Scientist: The target is a bacterial ferredoxin: MAYKIWVDREACIGAGTCVDIAPNVFALDDEDICVVLDPTGDSDQDILVASQDCPMQCIYLFNPNTDEQVYP

The starting binder is an antibody Fv: VH: QVQLQQSGAELMNPGASVKISCKSTGYTSTLYELEWVKQRPGHGLEWMGEILLASGNTNHNEKFKGKAIFTADASSNTAYMELSSLTSEDSAVYYCARSLSKKSSYLSYWGQGTLVTVSA VL: DVLMTQTPLSLPVSLGDQASISCRSSQTTQNLRGTNYLEWYLQKPGQSPKLLIYKASNRASGVPDRVSGSGSGTDFTLKISRVEAEDLGVYYCFQNFFGRPTFGGGTKLEIK

Computed backbone of the complex, before any changes:
Amino acid sequence: MAYKIWVDREACIGAGTCVDIAPNVFALDDEDICVVLDPTGDSDQDILVASQDCPMQCIYLFNPNTDEQVYP
Amino acid sequence: QVQLQQSGAELMNPGASVKISCKSTGYTSTLYELEWVKQRPGHGLEWMGEILLASGNTNHNEKFKGKAIFTADASSNTAYMELSSLTSEDSAVYYCARSLSKKSSYLSYWGQGTLVTVSA
Amino acid sequence: DVLMTQTPLSLPVSLGDQASISCRSSQTTQNLRGTNYLEWYLQKPGQSPKLLIYKASNRASGVPDRVSGSGSGTDFTLKISRVEAEDLGVYYCFQNFFGRPTFGGGTKLEIK
């Protein structure tokens, strides 16, 4: 299952934890904000941990089939 | 400054496919999302979906899944949208748009629009 | 999907009048921190849309003081204090929250 991922850019502080945890899913753009390269690039668990470790809770995860919000 | 240049107008037969382009200049990074917006005559603006130039990752408005395919050529900083099985309801101006890179999602840059006309 | 309802659909005015446009969303546009992801765009005849207002009330660069936005959550208003010819066109509200953005139906500001 591939999460549907949305980054709240306005809330994000550019801590880089998303890339540290899920480097094949996320990259930092030239403003140091997470962008989604490939939602299947790392395990669903790594993506969830990346979202949970975001200090601003700016990475939103949804079930791709039901649109149910998984995190936060 | 970022500029978005779209391909020219298209006159198409029903049932055909068309591919239109949007080239971004003035910004060398490909780590941005490019948005596609439809505007039918007499109708408002309608968000179709987006693509991240660098990876080709896409999000669609569900209404346009199966109608629109988004692709990108990161080396030329160009996004493409292909519309298939054209009908008169696909006759519209199609815009590409993108945000400023700095902590914003607002659509600050818009292409000039590409008119697609599907004959009756 | 989030439904964005604009009223009125057409707003005839005389130059110098105040204009007011309403936008209502079917779901909140507000994140956990109270930021409203609600934008206003103006499309002048024959032109691409241009950003006027972001985060409900902030004017984009080059937008005159007579154009203002207000509201929060689900109810938003765009006001133009003294309409000038350059203000004529179609105004769209736009919610851009949760990566599933939607436009309002548009309001045409035109001369009586």

What does the site look like?

Colleague: It spans strands and loops, mixing acidic target residues such as D8, E10, D30 and E31 with hydrophobic ones such as W6, V35, L37 and Y60. HC and LC mark the binder's heavy and light chains, each numbered sequentially. Every structure and binding effect here is computed rather than measured.

Scientist: The first step is L to G at HC position 31 and R to G at LC position 100. The leucine rests on target D29, and the arginine grazes target D67. Is this variant predicted to bind more strongly?

Colleague: No, it appears to bind more weakly, and no reliable pose emerges. Glycine removes side chains and loosens loops, which could matter at either position.

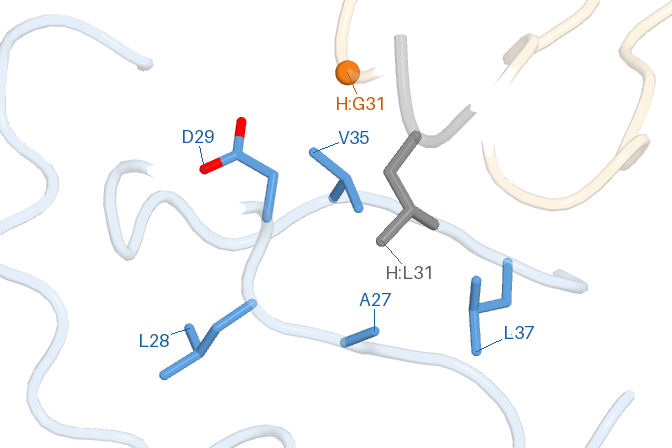
L to G at HC position 31 near target D29 and V35, with the old side chain gray, the new orange and target residues blue. Only one of the repeated predictions is pictured each time, with dashes for its possible hydrogen bonds; the text follows the consensus of the predictions, so the two can differ.

Scientist: If we make Y to G at HC position 106, which has no stable contact, and R to K at LC position 100, beside target D67, do we lose affinity?

Colleague: No, we are predicted to gain it, so this becomes the parent sequence, on which further steps build. LC K100 forms a salt bridge with target D67, and HC K102 engages target E31 and I33, though HC Y27 loses its packing on target D30. The bridge plausibly helps, but HC G106, still without contacts, may contribute by reshaping its loop.

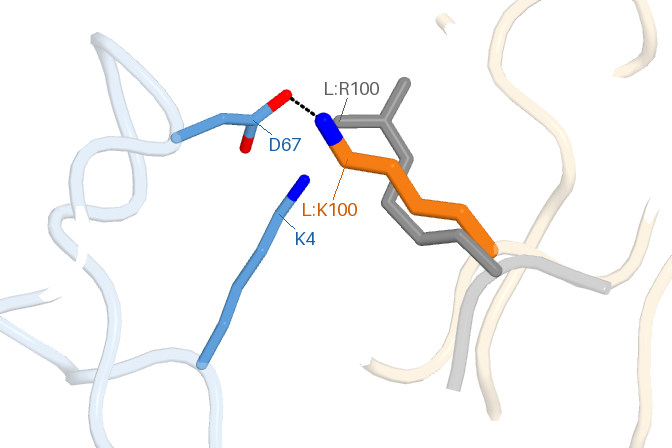
R to K at LC position 100, with target K4 and D67.

Scientist: I'm thinking about N to L at HC position 57 and R to K at LC position 33. The asparagine hydrogen-bonds to the target's V36 backbone and touches its L37; the arginine touches target M56 and bonds to its backbone. Worth it?

Colleague: Probably not; binding is predicted to fall sharply. HC L57 lies against target V36 and P39, and LC K33 still touches M56, but both hydrogen bonds vanish. Packing alone seems a poor substitute.

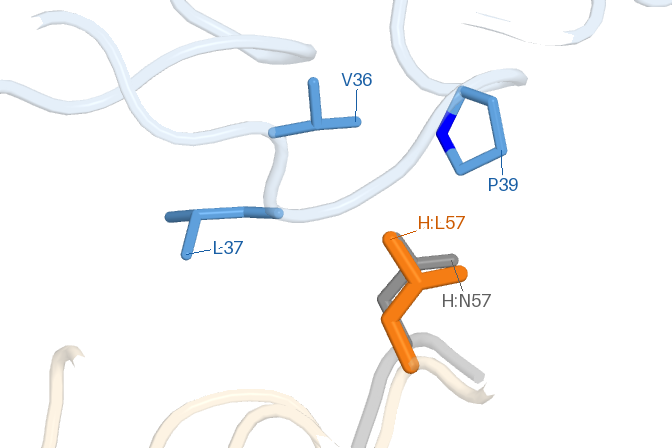
N to L at HC position 57, with target V36, L37 and P39.

Scientist: Take L to I at HC position 52, which sits on target L37, and K to E at HC position 102, which touches target I33 and bonds through its backbone to E31, near R9. Is stronger binding predicted?

Colleague: No, it appears far weaker, with no dependable pose. Glutamate may be repelled by target D29 and E31, or isoleucine's branching may fit badly. The parent sequence stays.

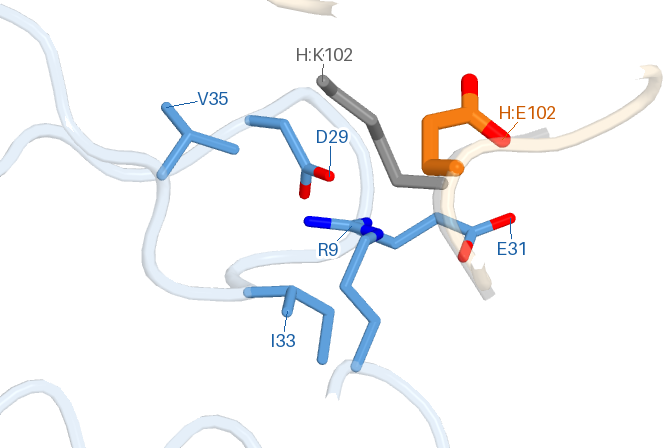
K to E at HC position 102, with target R9, D29, E31 and I33.

Scientist: HC L31 lies on target D29, while HC S55 touches target L37 and bonds to its backbone. With L to R at position 31 and S to T at position 55, do we lose affinity?

Colleague: Yes, predicted affinity falls steeply, and the pose is uncertain. Arginine might seem suited to an acidic neighbour, but either larger side chain could crowd the interface.

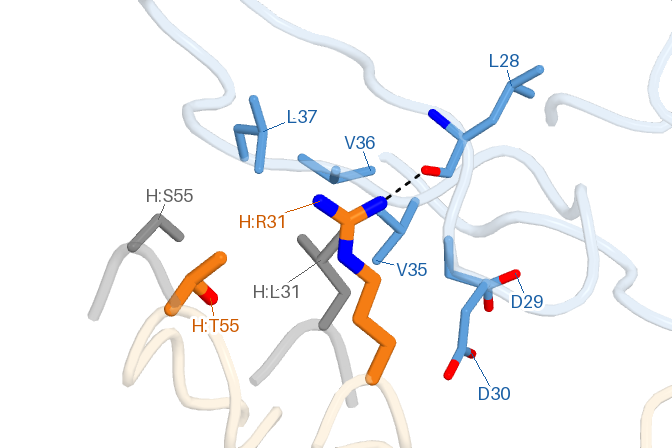
L to R at HC position 31 and S to T at HC position 55, with target D29 and L37.

Scientist: How about L to M at HC position 31, L to R at HC position 52 and F to R at LC position 97? The old residues contact target D29, L37 and W6, respectively. Worthwhile?

Colleague: Probably not; a large drop in binding is predicted, and the binder has no trustworthy placement. Putting charges against two hydrophobic residues is a plausible cause.

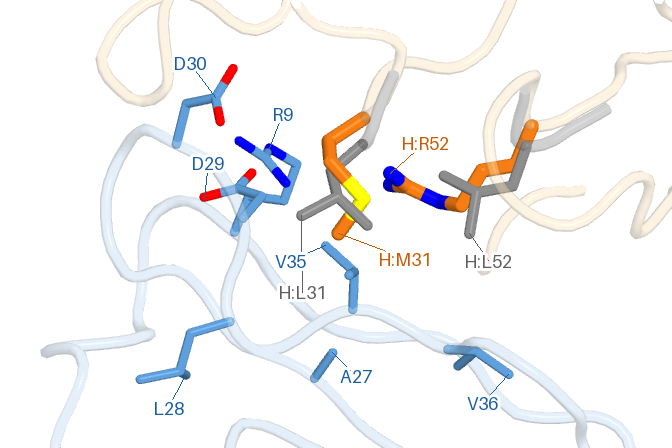
L to M at HC position 31 and L to R at HC position 52, with target D29, V35 and V36.

Scientist: Consider L to K at HC position 52, S to D at HC position 101 and K to L at LC position 55. The originals cover target L37, hydrogen-bond to target E31 and form a salt bridge with target E10, respectively. Is binding predicted to strengthen?

Colleague: No, it appears much weaker, again without a reliable pose. Each replacement is suspect: a charge meets L37, an acid faces E31, and E10 loses its positive partner.

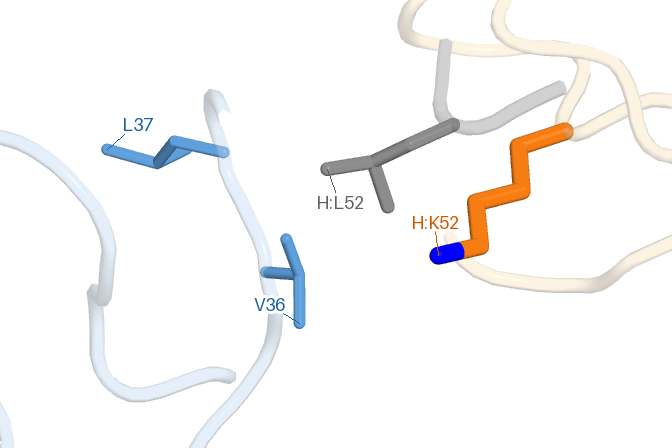
L to K at HC position 52, with target V36 and L37.

Scientist: In HC, suppose we make L to F at position 31, S to A at position 104 and S to R at position 105. The leucine touches target D29; neither serine holds a contact. Does affinity drop?

Colleague: Yes, it is predicted to fall. HC F31 reaches target V35 as well as D29, while the other two make no lasting contact. The added packing doesn't explain the loss, and the parent sequence stands.

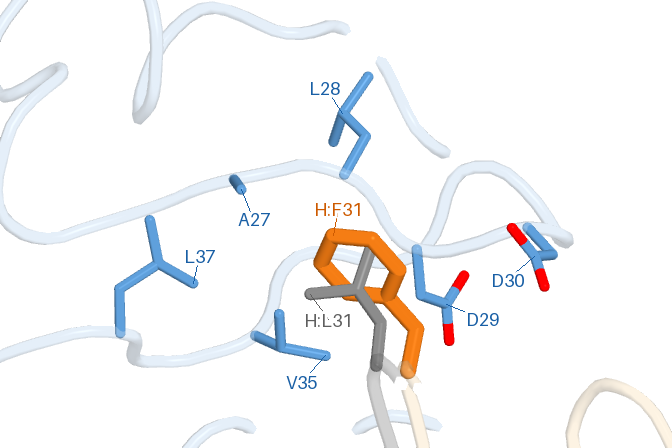
L to F at HC position 31, with target D29 and V35.

Scientist: In LC, I'm considering F to N at position 98, which lies against target Y60 and F62, and K to V at position 100, the salt-bridge partner of target D67. Worth trying?

Colleague: Probably not; weaker binding is expected. LC N98 only brushes F62, and LC V100 holds no contact. Losing the aromatic packing, the charge pair or both probably accounts for it.

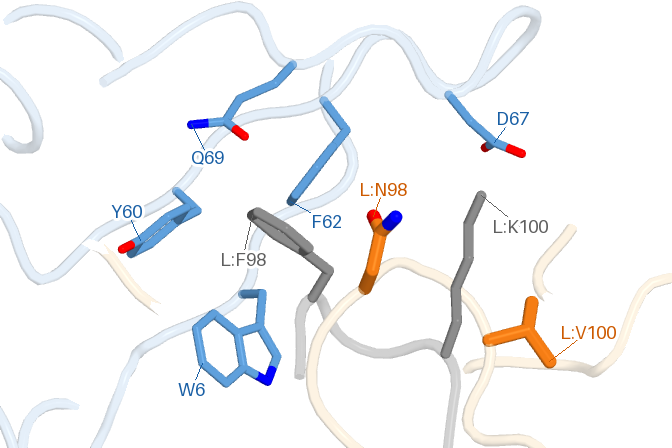
F to N at LC position 98 and K to V at LC position 100, with target Y60, F62 and D67.

Scientist: LC N31 hydrogen-bonds to target D8. Is N to Y at position 31 predicted to bind more strongly?

Colleague: No, it appears to bind more weakly. Tyrosine loses that bond and merely skims target Y60. As a lone replacement, it suggests that D8 prefers a compact hydrogen-bond donor here.

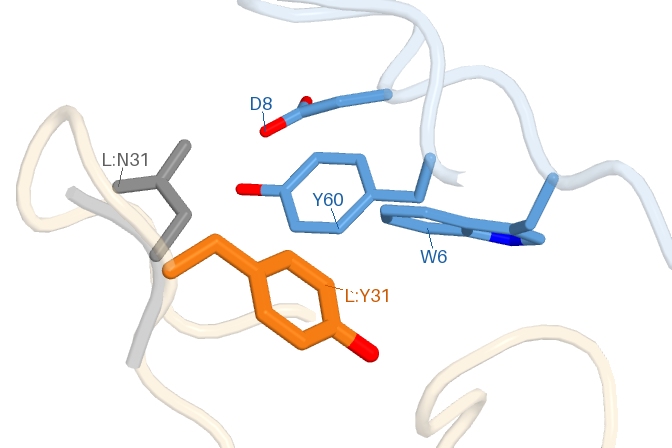
N to Y at LC position 31, with target W6, D8 and Y60.

Scientist: Now E to Y at HC position 33, S to A at HC position 105 and F to L at LC position 97. The glutamate forms a salt bridge with target R9, the serine has no steady partner, and the phenylalanine rests on target W6. Do we lose affinity?

Colleague: No, a gain is predicted, and all three enter the parent sequence. HC Y33 lies on target V35 and bonds to the V36 backbone, LC L97 keeps W6, and HC A105 remains unengaged. HC L52 also reaches V35, and LC L32 meets target Y60. This extra packing may outweigh the lost bridge, though no replacement is isolated.

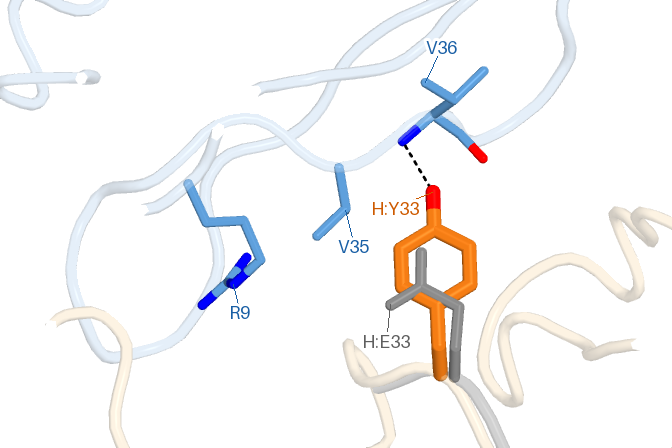
E to Y at HC position 33, with target R9, V35 and V36.

Scientist: What about Y to R at HC position 27, A to K at HC position 105 and F to W at LC position 98? The tyrosine hydrogen-bonds to target D30, the alanine has no stable contact, and the phenylalanine touches target W6, Y60 and F62. Worth it?

Colleague: Probably not; binding is predicted to fall. HC R27 forms a salt bridge with D30 and HC K105 finds no partner, while LC W98 keeps W6 and Y60 but loses F62. Perhaps the larger ring fits that patch less well.

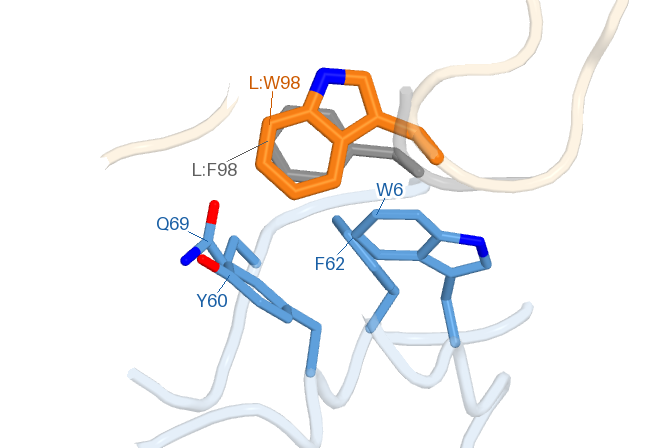
F to W at LC position 98, with target W6, Y60 and F62.

Scientist: HC S104 has no steady contact in the parent sequence. Is S to E at position 104 predicted to strengthen binding?

Colleague: Yes, it appears to bind more strongly, and joins the parent sequence. The glutamate has no steady contact either, so the contacts leave this gain unexplained.

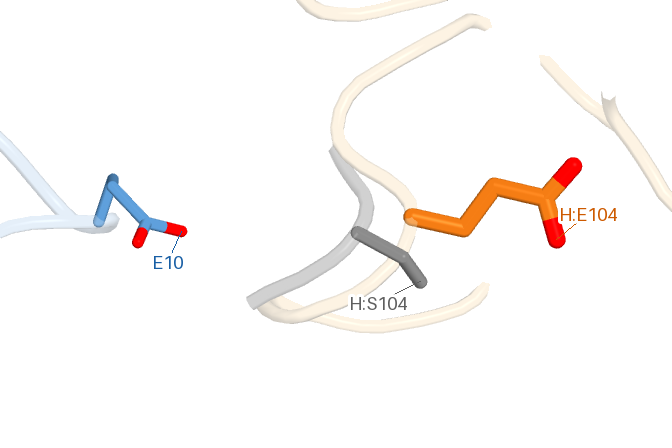
S to E at HC position 104, with target E10.

Scientist: If we make S to F at HC position 55, which touches target L37 and bonds to its backbone, and R to M at LC position 33, now just grazing target A11 and M56, do we lose affinity?

Colleague: Yes, predicted affinity falls heavily. HC F55 lies on target A27 and L37, and LC M33 on M56. But the serine's bond disappears, HC Y33 loses target V35 and V36, and HC L52 leaves L37. The bulky ring may push its neighbours away.

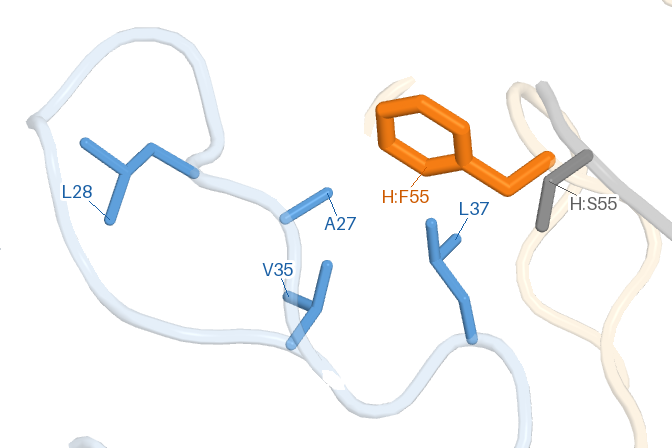
S to F at HC position 55, with the old binder laid onto the new pose beside target A27, V35 and L37.

Scientist: In LC, I'm weighing N to L at position 96, which skims target W6, and L to A at position 97, which sits against it. Worthwhile?

Colleague: Not for binding; little change is expected, so the parent sequence stays. Both new residues only brush W6. Some LC packing on target Y60 and F62 goes, perhaps offset by new bonds from HC K102 to the target's R9 and E10 backbone.

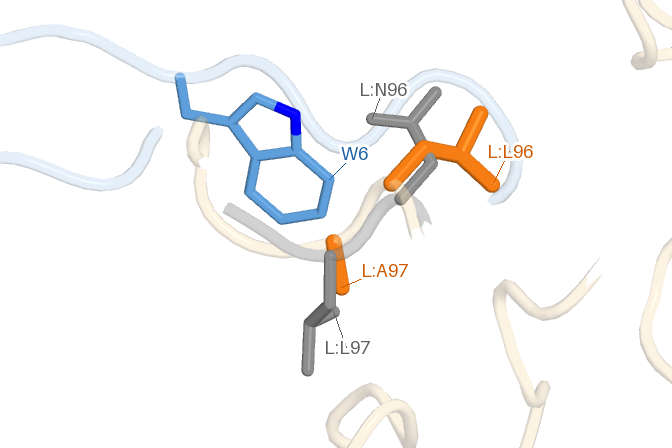
N to L at LC position 96 and L to A at LC position 97, with target W6.

Scientist: Which design comes out best?

Colleague: The one carrying HC Y33, E104, A105 and G106 with LC L97 and K100. It has a confidently modelled interface and is predicted to bind far better than the start: VH: QVQLQQSGAELMNPGASVKISCKSTGYTSTLYYLEWVKQRPGHGLEWMGEILLASGNTNHNEKFKGKAIFTADASSNTAYMELSSLTSEDSAVYYCARSLSKKEAGLSYWGQGTLVTVSA VL: DVLMTQTPLSLPVSLGDQASISCRSSQTTQNLRGTNYLEWYLQKPGQSPKLLIYKASNRASGVPDRVSGSGSGTDFTLKISRVEAEDLGVYYCFQNLFGKPTFGGGTKLEIK

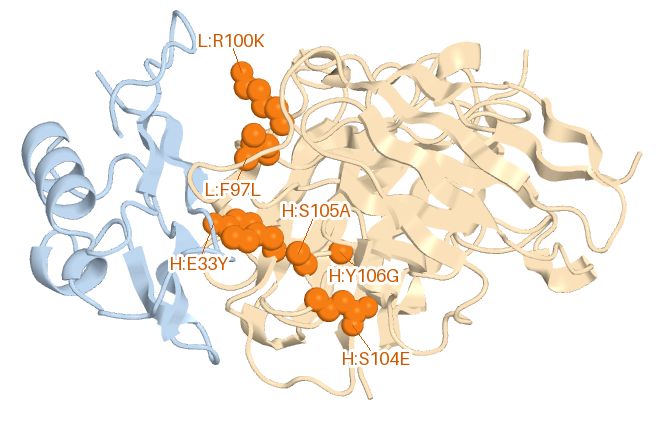
The final complex, target pale blue and binder pale orange, with side chains that differ from the start as orange spheres.

Scientist: So what does this target want?

Colleague: The predictions favor hydrophobic cover on two patches: HC Y33 and L52 over target V35 and L37, and LC L32, L97 and F98 over target W6, Y60 and F62. They favor small polar residues, HC S55 and N57, bonding to the target's L37 and V36 backbone. The target's acids pair with hydrogen-bond donors or lysines: LC N31 and Y37 at D8, HC Y27 at D30, LC K55 at E10 and LC K100 at D67. HC K102 lies on target I33, and HC L31 on target D29.

They argue against charges on the hydrophobic patches, acids beside target E31, extra bulk at HC position 55 or LC position 31, and replacing HC L31 or L52. Most of this rests on grouped replacements, so individual roles remain inferences.